Scientist: The target is the ribosomal subunit interface protein from Pseudomonadota: MQIQLNTDRNIHGDDRMAEIARGIVTAGLGSLAGRLTRVEVHLQDVNGHKGGPDDIRCAMEARPEGLQPLSVTETAASVEAALKGATAKLRRVLESTFGKHDTRHPH

The starting minibinder is: PPKLSDDELVDIMAKYSRLFSDAEDEESKIKVYRRVKREVPDDIYKQFMDFGRRIAREAEKYEEKYGQDAILALILAFRLEKFDRELQ

Co-folded model of the target and the binder:
């Protein structure tokens, strides 16, 4: 599973940030990570330097092998919280999607 | 040049976002970026960026109306902004 990190102008997206994002995404997805070819992570500071609650937005796009990409978004007070929240949403969407993809489903 | 509606913006931006999603490596993504810059007039490109910022501020509203396509449009704006910084 390849993880790509993109940040806006107000978030410093260096190698340390990429390592943190990789750790959070890999841990939060667990065994589901083996069914993905790629996860793209996008971090934005929606309030800039103004401050306030929930000023970090994380959008994730996952590409399951042989399926259409899936996307989620989460807003939180910090980069770490946004990453964790978005990963949890992504896990839930993937679990639902893989249930539909199960060949035992009648269609 | 006329301003596009939100419906038109979501439709177009989701389509370009899917082209980026299908690109497996950085070189392929740069080709998609160059295609967008070639095909999309500057005034429409600016509307993409403005709309991406609106979605980022009001995500629940746009997700309720447009579903996954709203998130795809948001991601397109992030991808374009990245390449604008890196390749221009």
């Amino acid at each position: 599973m390849q993880i790509q990190l993109n940040t806006d102008r107000n978030i410093h997206g260096d190698d340390r940030m990429a390592e943190i994002a990789r750790g959070i995404v890999t841990a939060g997805l667990g065994s589901l990570a083996g069914r993905l070819t790629r996860v793209e992570v996008h971090l934005q500071d929606v309030n800039g330097h103004k401050g306030g609650p929930d000023d970090i937005r994380c959008a994730m796009e996952a590409r399951p092998e042989g399926l259409q990409p899936l996307s989620v978004t989460e807003t939180a007070a910090s980069v770490e919280a946004a990453l964790k929240g978005a990963t949890a949403k992504l896990r839930r969407v993937l679990e639902s999607t893989f249930g539909k993809h199960d060949t035992r489903h009648p269609h | 040049p006329p301003k596009l509606s939100d419906d038109e913006l979501v439709d177009i931006m989701a389509k370009y976002s899917r082209l980026f999603s299908d690109a497996e490596d950085e070189e392929s993504k740069i080709k998609v970026y160059r295609r967008v810059k070639r095909e999309v007039p500057d005034d429409i490109y600016k509307q993409f960026m403005d709309f991406g910022r609106r979605i980022a501020r009001e995500a629940e509203k746009y997700e309720e109306k447009y579903g996954q396509d709203a998130i795809l449009a948001l991601i397109l704006a992030f991808r374009l902004e990245k390449f604008d910084r890196e390749l221009q």

Colleague: The structures and binding effects we discuss are all computed, and none is measured.

Scientist: What does F to E at binder position 78 do?

Colleague: It is predicted to be neutral, so the starting design remains the incumbent. On helix 5, F78 rests against the target's H42 and Q44, whereas glutamate forms a salt bridge with target R57. The charge pair seems to compensate for the lost aromatic packing.

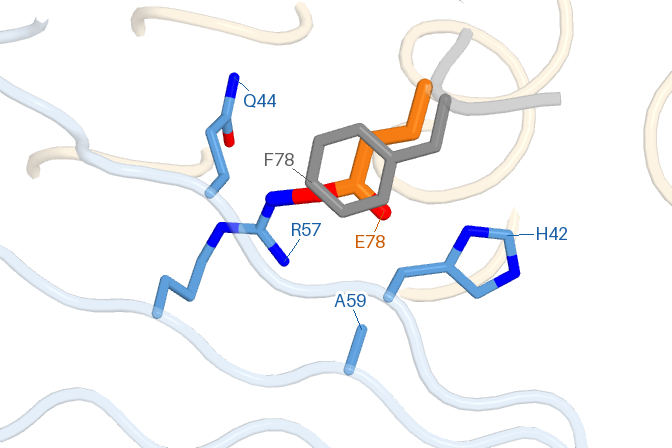
F to E at position 78 near target H42, Q44 and R57, with the old side chain gray, the new one orange and target residues blue. In every panel, a dashed line is a polar contact in that particular model; the text goes by what most predictions agree on, which may be fewer bonds.

Scientist: What about E to D at position 24 with L to D at position 74?

Colleague: The modelled interaction is about unchanged, and the incumbent stays. Loop position 24 only grazes the target either way. On helix 5, D74 turns a marginal contact into a salt bridge with target R57, but binder D22 loses its bridge to target R63. Gains and losses may cancel.

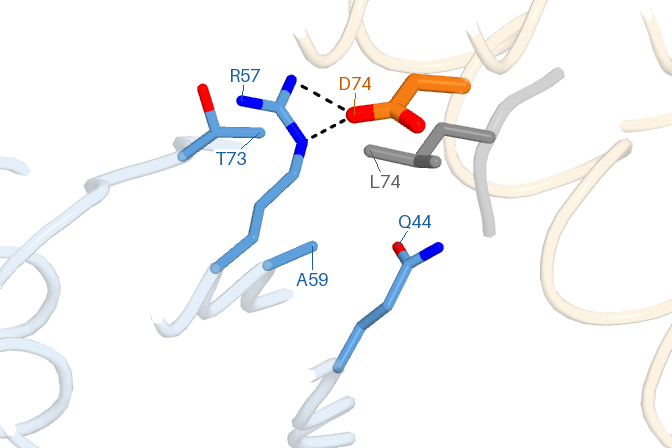
L to D at position 74, with target Q44, R57, A59 and T73.

Scientist: And A to L at position 56 with E to D at position 64?

Colleague: The modelled interaction gets stronger, making this mutant the incumbent. Position 56, on helix 3, keeps its backbone hydrogen bond to target R57, and the larger leucine also packs against target Q44, V46 and R57. Position 64 has no steady contact before or after. Added nonpolar packing is the likelier explanation, though the replacements are not separated.

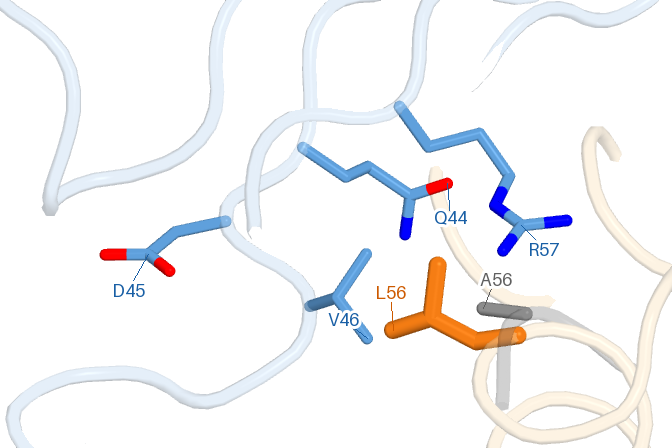
A to L at position 56, with target Q44, V46 and R57.

Scientist: How does F to N at position 78 fare alongside R to M at position 79?

Colleague: The pair is predicted to be beneficial and is carried forward. In the incumbent, F78 spreads across target N6, T7, D8, H42 and Q44; asparagine keeps just the Q44 packing. M79 gives up arginine's salt bridge to target E40 and lies against N6 and H42. Methionine may cover surface the ring vacates, but neither replacement can be credited alone.

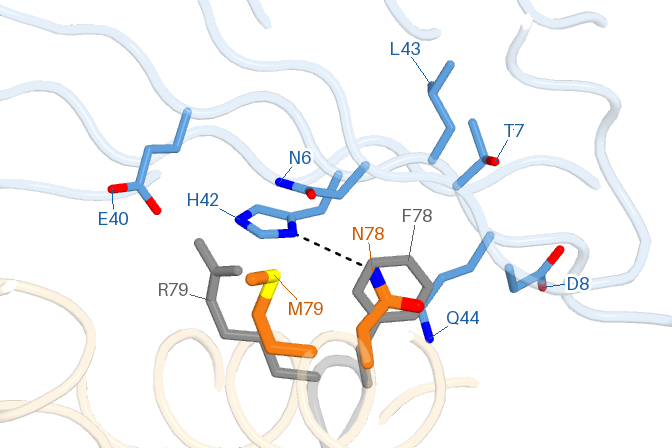
F to N at position 78 and R to M at position 79, with target N6, E40, H42 and Q44.

Scientist: What happens with L to I at position 74?

Colleague: It is predicted to make little difference, so leucine stays. L74 packs against target Q44, while isoleucine, which branches closer to the backbone, only brushes Q44 and R57. That packing appears to contribute little.

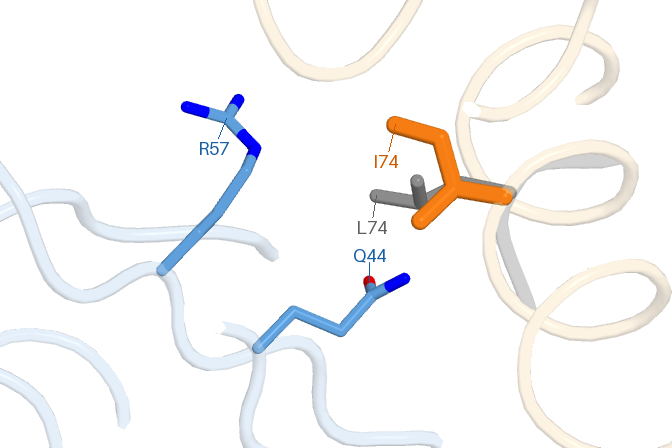
L to I at position 74, with target Q44 and R57.

Scientist: Take L to G at position 56, I to M at position 75 and M to R at position 79.

Colleague: The modelled interaction gets much weaker, and the incumbent holds. Glycine bonds to target R57 through its backbone but has no side chain to pack. M75 keeps target H42 while exchanging A59 for E61, and R79 forms salt bridges with target E40 and E61. Those bridges evidently fail to offset the other changes, which may include glycine loosening helix 3.

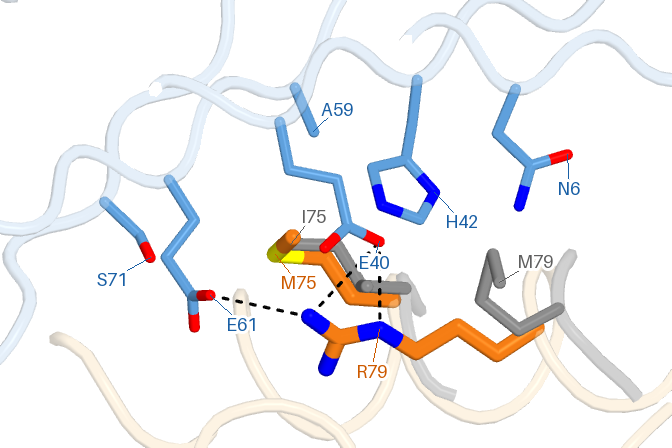
I to M at position 75 and M to R at position 79, with target N6, E40, H42, A59 and E61.

Scientist: What of E to Y at position 63 with E to D at position 81?

Colleague: This mutant is predicted to be deleterious and is dropped. Binder E63, on helix 4, hydrogen-bonds to target T73, whereas tyrosine finds no steady partner. D81 preserves the salt bridge to target R9. The lost hydrogen bond is the more visible suspect, though the shorter acid could matter too.

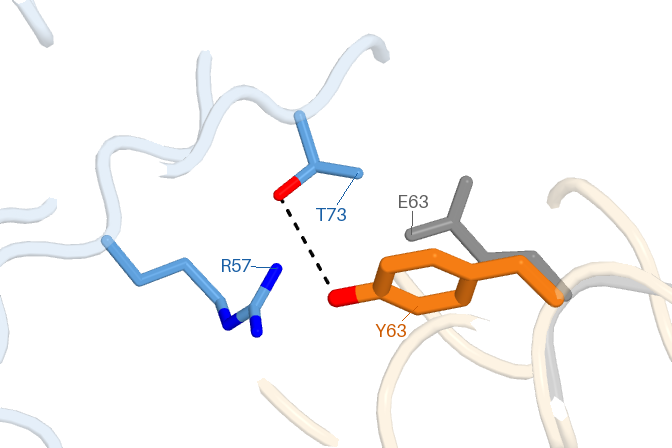
E to Y at position 63, with target R57 and T73.

Scientist: Suppose we combine K to R at position 29, I to Q at position 71 and L to M at position 72.

Colleague: The predicted interaction weakens sharply, so none is kept. In the incumbent, K29 on helix 2 pairs with target E40, I71 packs along the target strand at S71, V72 and T73, and L72 hardly reaches the target. The mutant has no reliable placement, so its contacts are unknown. Making position 71 polar plausibly spoils a close nonpolar fit.

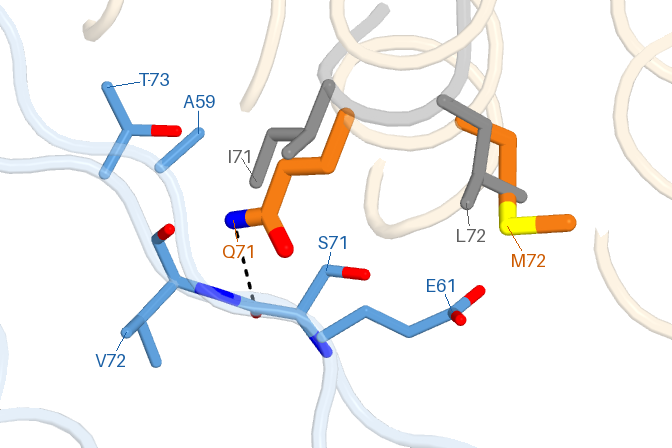
I to Q at position 71 and L to M at position 72, with target E61, S71, V72 and T73.

Scientist: How about A to M at position 23, F to I at position 48 and R to Q at position 57?

Colleague: Together they are predicted to be beneficial, giving a new incumbent. Before and after, loop position 23 skims target R38 and E40, position 57 skims target V46, and position 48 makes no steady contact. Binder L74 gains packing against target R57, but the contacts do little to explain the result.

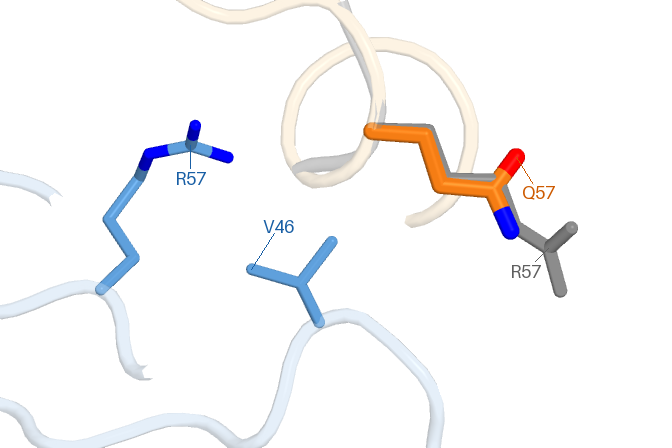
R to Q at binder position 57, with target V46 and R57.

Scientist: And M to Q at position 23, I to A at position 71 and M to S at position 79?

Colleague: The modelled interaction becomes far weaker, and the mutant is discarded. Position 23 stays peripheral. A71 reaches target S71 but loses V72 and T73, while S79 loses target N6 and scarcely meets H42. Binder Q68 also stops packing on target S71. Shrinking these helix 5 side chains probably leaves gaps against the target's sheet.

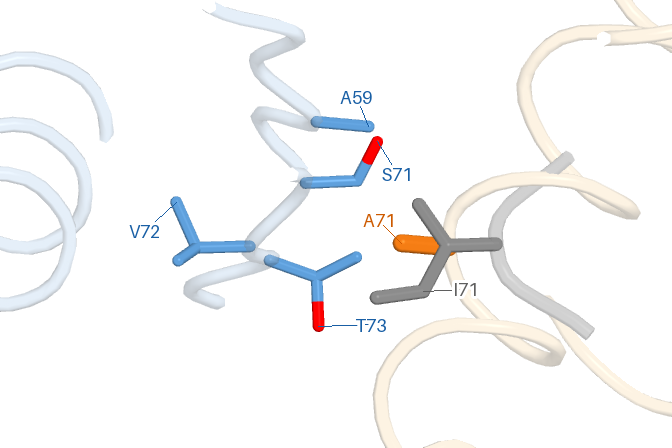
I to A at position 71, with target S71, V72 and T73.

Scientist: What comes of D to E at position 22, E to D at position 24 and I to R at position 75?

Colleague: The combination is predicted to be deleterious, leaving the incumbent in place. Position 22 stays marginal, and D24 adds a salt bridge to target R63. R75 bridges to target E40 and E61 and retains H42, but loses isoleucine's packing on target A59. Binder S21 also loses its hydrogen bonds to R63. The new charge pairs may not repay that disruption and the cost of stripping water from charged groups.

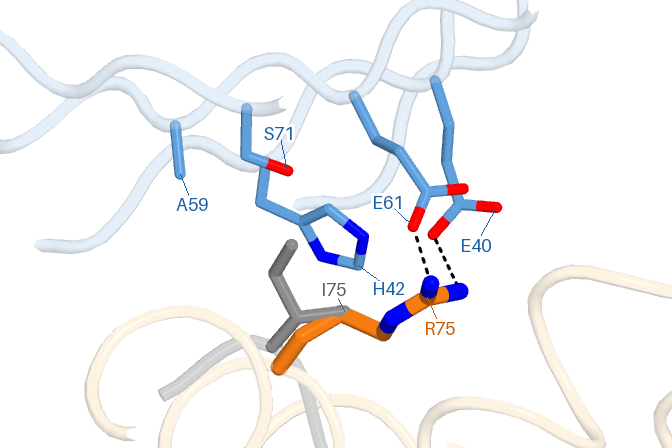
I to R at position 75, with target E40, H42, A59 and E61.

Scientist: What if we make N to F at position 78 and R to E at position 85?

Colleague: That is predicted to be strongly deleterious, so both are rejected. Phenylalanine packs broadly again but cannot make asparagine's hydrogen bond to target H42. E85 forms a salt bridge with target R9 while losing arginine's hydrogen bond to the T7 backbone. Binder E63 also lets go of target T73. These hydrogen bonds may be worth more than the added contacts.

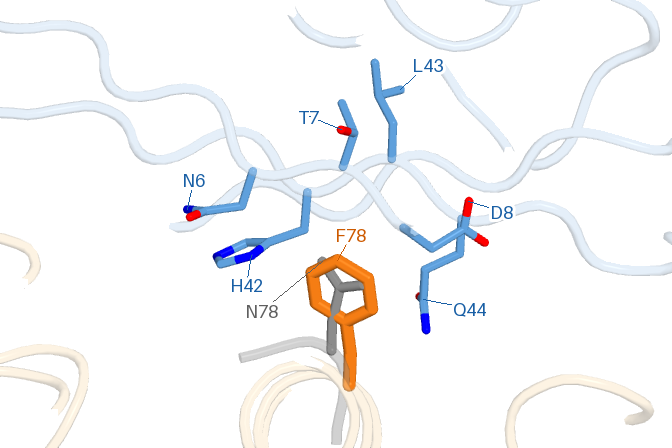
N to F at position 78, with target N6, T7, D8, H42 and Q44.

Scientist: Consider D to H at position 22, K to N at position 29 and L to A at position 56.

Colleague: Predicted binding is much weaker, and the incumbent stands. No trustworthy pose emerges, so we can only reason from what is removed: D22's faint contact with target R63, K29's salt bridge to target E40, and L56's packing around target V46. The latter two look the costlier losses.

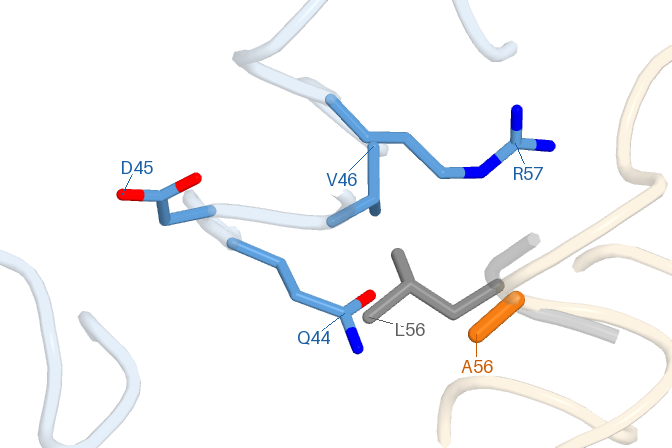
L to A at position 56, with target Q44, V46 and R57.

Scientist: What does R to K at position 34 do on its own?

Colleague: It strengthens the modelled interaction and joins the incumbent. Neither side chain at this helix 2 position steadily touches the target. Binder M23 gains a backbone hydrogen bond to target R38, so the effect may be indirect, by a route the contacts do not reveal.

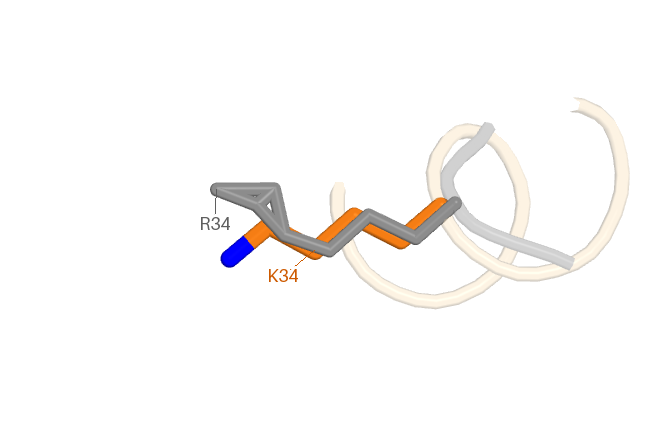
R to K at position 34, with no target residue close enough to draw.

Scientist: And E to I at position 63, I to F at position 75 and R to Y at position 85?

Colleague: The prediction is strongly deleterious, and the incumbent is retained. The mutant's position on the target is too uncertain to assign contacts. Isoleucine cannot reproduce E63's bonds to target R57 and T73, tyrosine may miss R85's bond to the target T7 backbone, and phenylalanine may crowd target H42 and A59. Any of these could contribute.

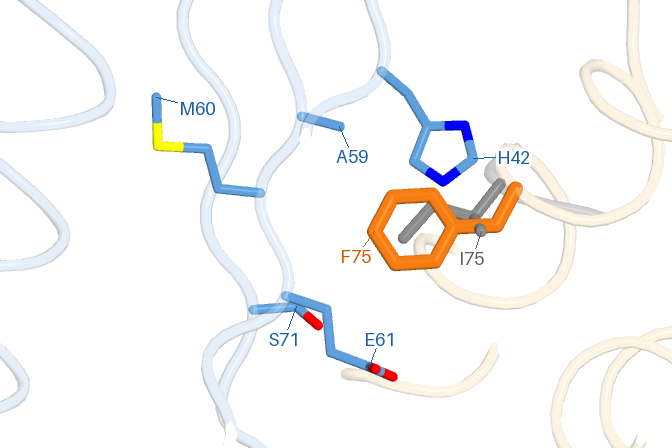
I to F at position 75, with target H42, A59 and E61.

Scientist: How does S to N at position 21 with A to D at position 59 turn out?

Colleague: The modelled interaction gets weaker, so neither is adopted. On helix 1, N21 keeps hydrogen bonds to target R38, E61 and R63 and adds packing, but loses serine's backbone bond to R63. On helix 4, D59 still packs on target R57 and adds a hydrogen bond to target T75. The contacts give no clear cause, though the larger residue at 21 may strain the backbone's fit.

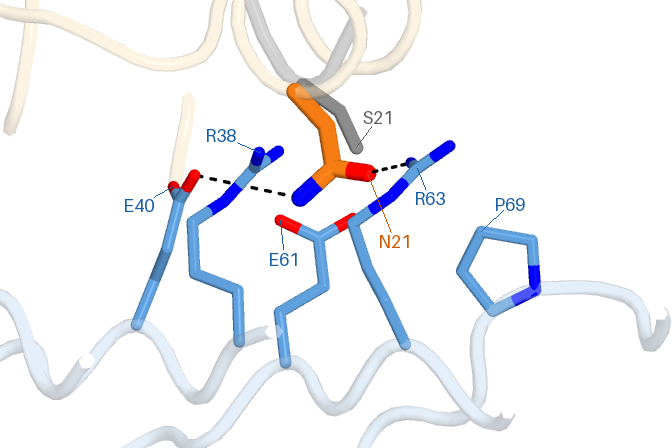
S to N at position 21, with target R38, E61 and R63.

Scientist: What about K to E at position 29, L to V at position 56 and A to R at position 59?

Colleague: The modelled interaction is greatly weakened, and these are set aside. With no dependable pose, the causes are conjecture. E29 could repel target E40, valine has less reach than L56 toward target V46, and binder R59 puts a bulky positive group where alanine sat against target R57.

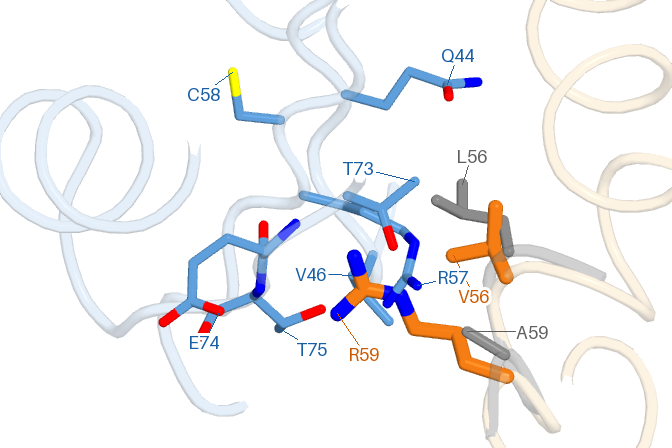
L to V at position 56 and A to R at position 59, overlaid on the incumbent's pose, with target Q44, V46, R57 and T73.

Scientist: And Q to R at position 57 with D to E at position 69?

Colleague: They are predicted to be deleterious and are not carried forward. Binder R57 only grazes target V46 and N47, much as glutamine grazes V46, and position 69 has no steady contact either way. Binder M23 loses its backbone bond to target R38, but the local contacts do not say why.

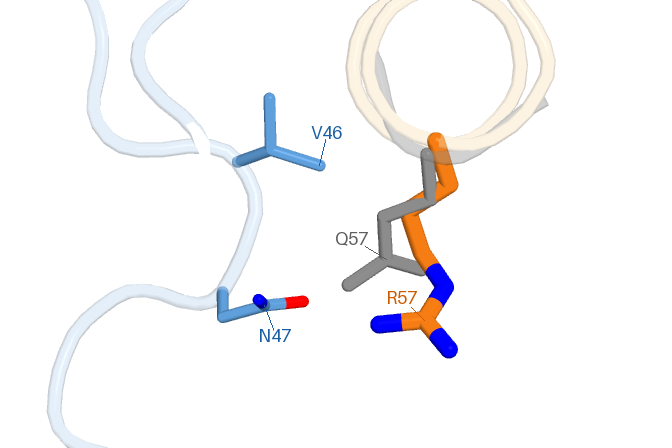
Q to R at binder position 57, with target V46 and N47.

Scientist: Which design is best overall?

Colleague: The incumbent carrying M23, K34, I48, L56, Q57, D64, N78 and M79, whose predicted interaction is far stronger than the starting design's, with a confidently modelled interface: PPKLSDDELVDIMAKYSRLFSDMEDEESKIKVYKRVKREVPDDIYKQIMDFGRRILQEAEKYEDKYGQDAILALILANMLEKFDRELQ

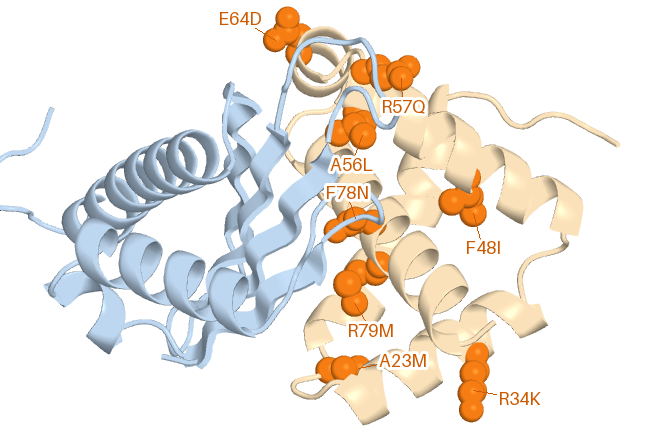
The final complex, with the target pale blue, the binder pale orange and side chains that differ from the start as orange spheres.

Scientist: So what does this target want from a binder?

Colleague: The predictions favor medium-sized nonpolar side chains against its sheet: binder I71 on target S71 to T73, I75 on H42 and A59, M79 on N6 and H42, and L56 on Q44, V46 and R57. Position 74 is more tolerant.

Around that packing, they favor well-placed polar groups: binder S21 bonding to target R38, E61 and R63, K29 to E40, E63 to R57 and T73, N78 to H42 and N6, and R85 to the T7 backbone.

They disfavor mutants that shrink the nonpolar residues, swap them for charged ones or remove those polar bonds, even when new salt bridges appear. Most of these lessons come from combined replacements, so they apply more firmly to the pattern than to any single position.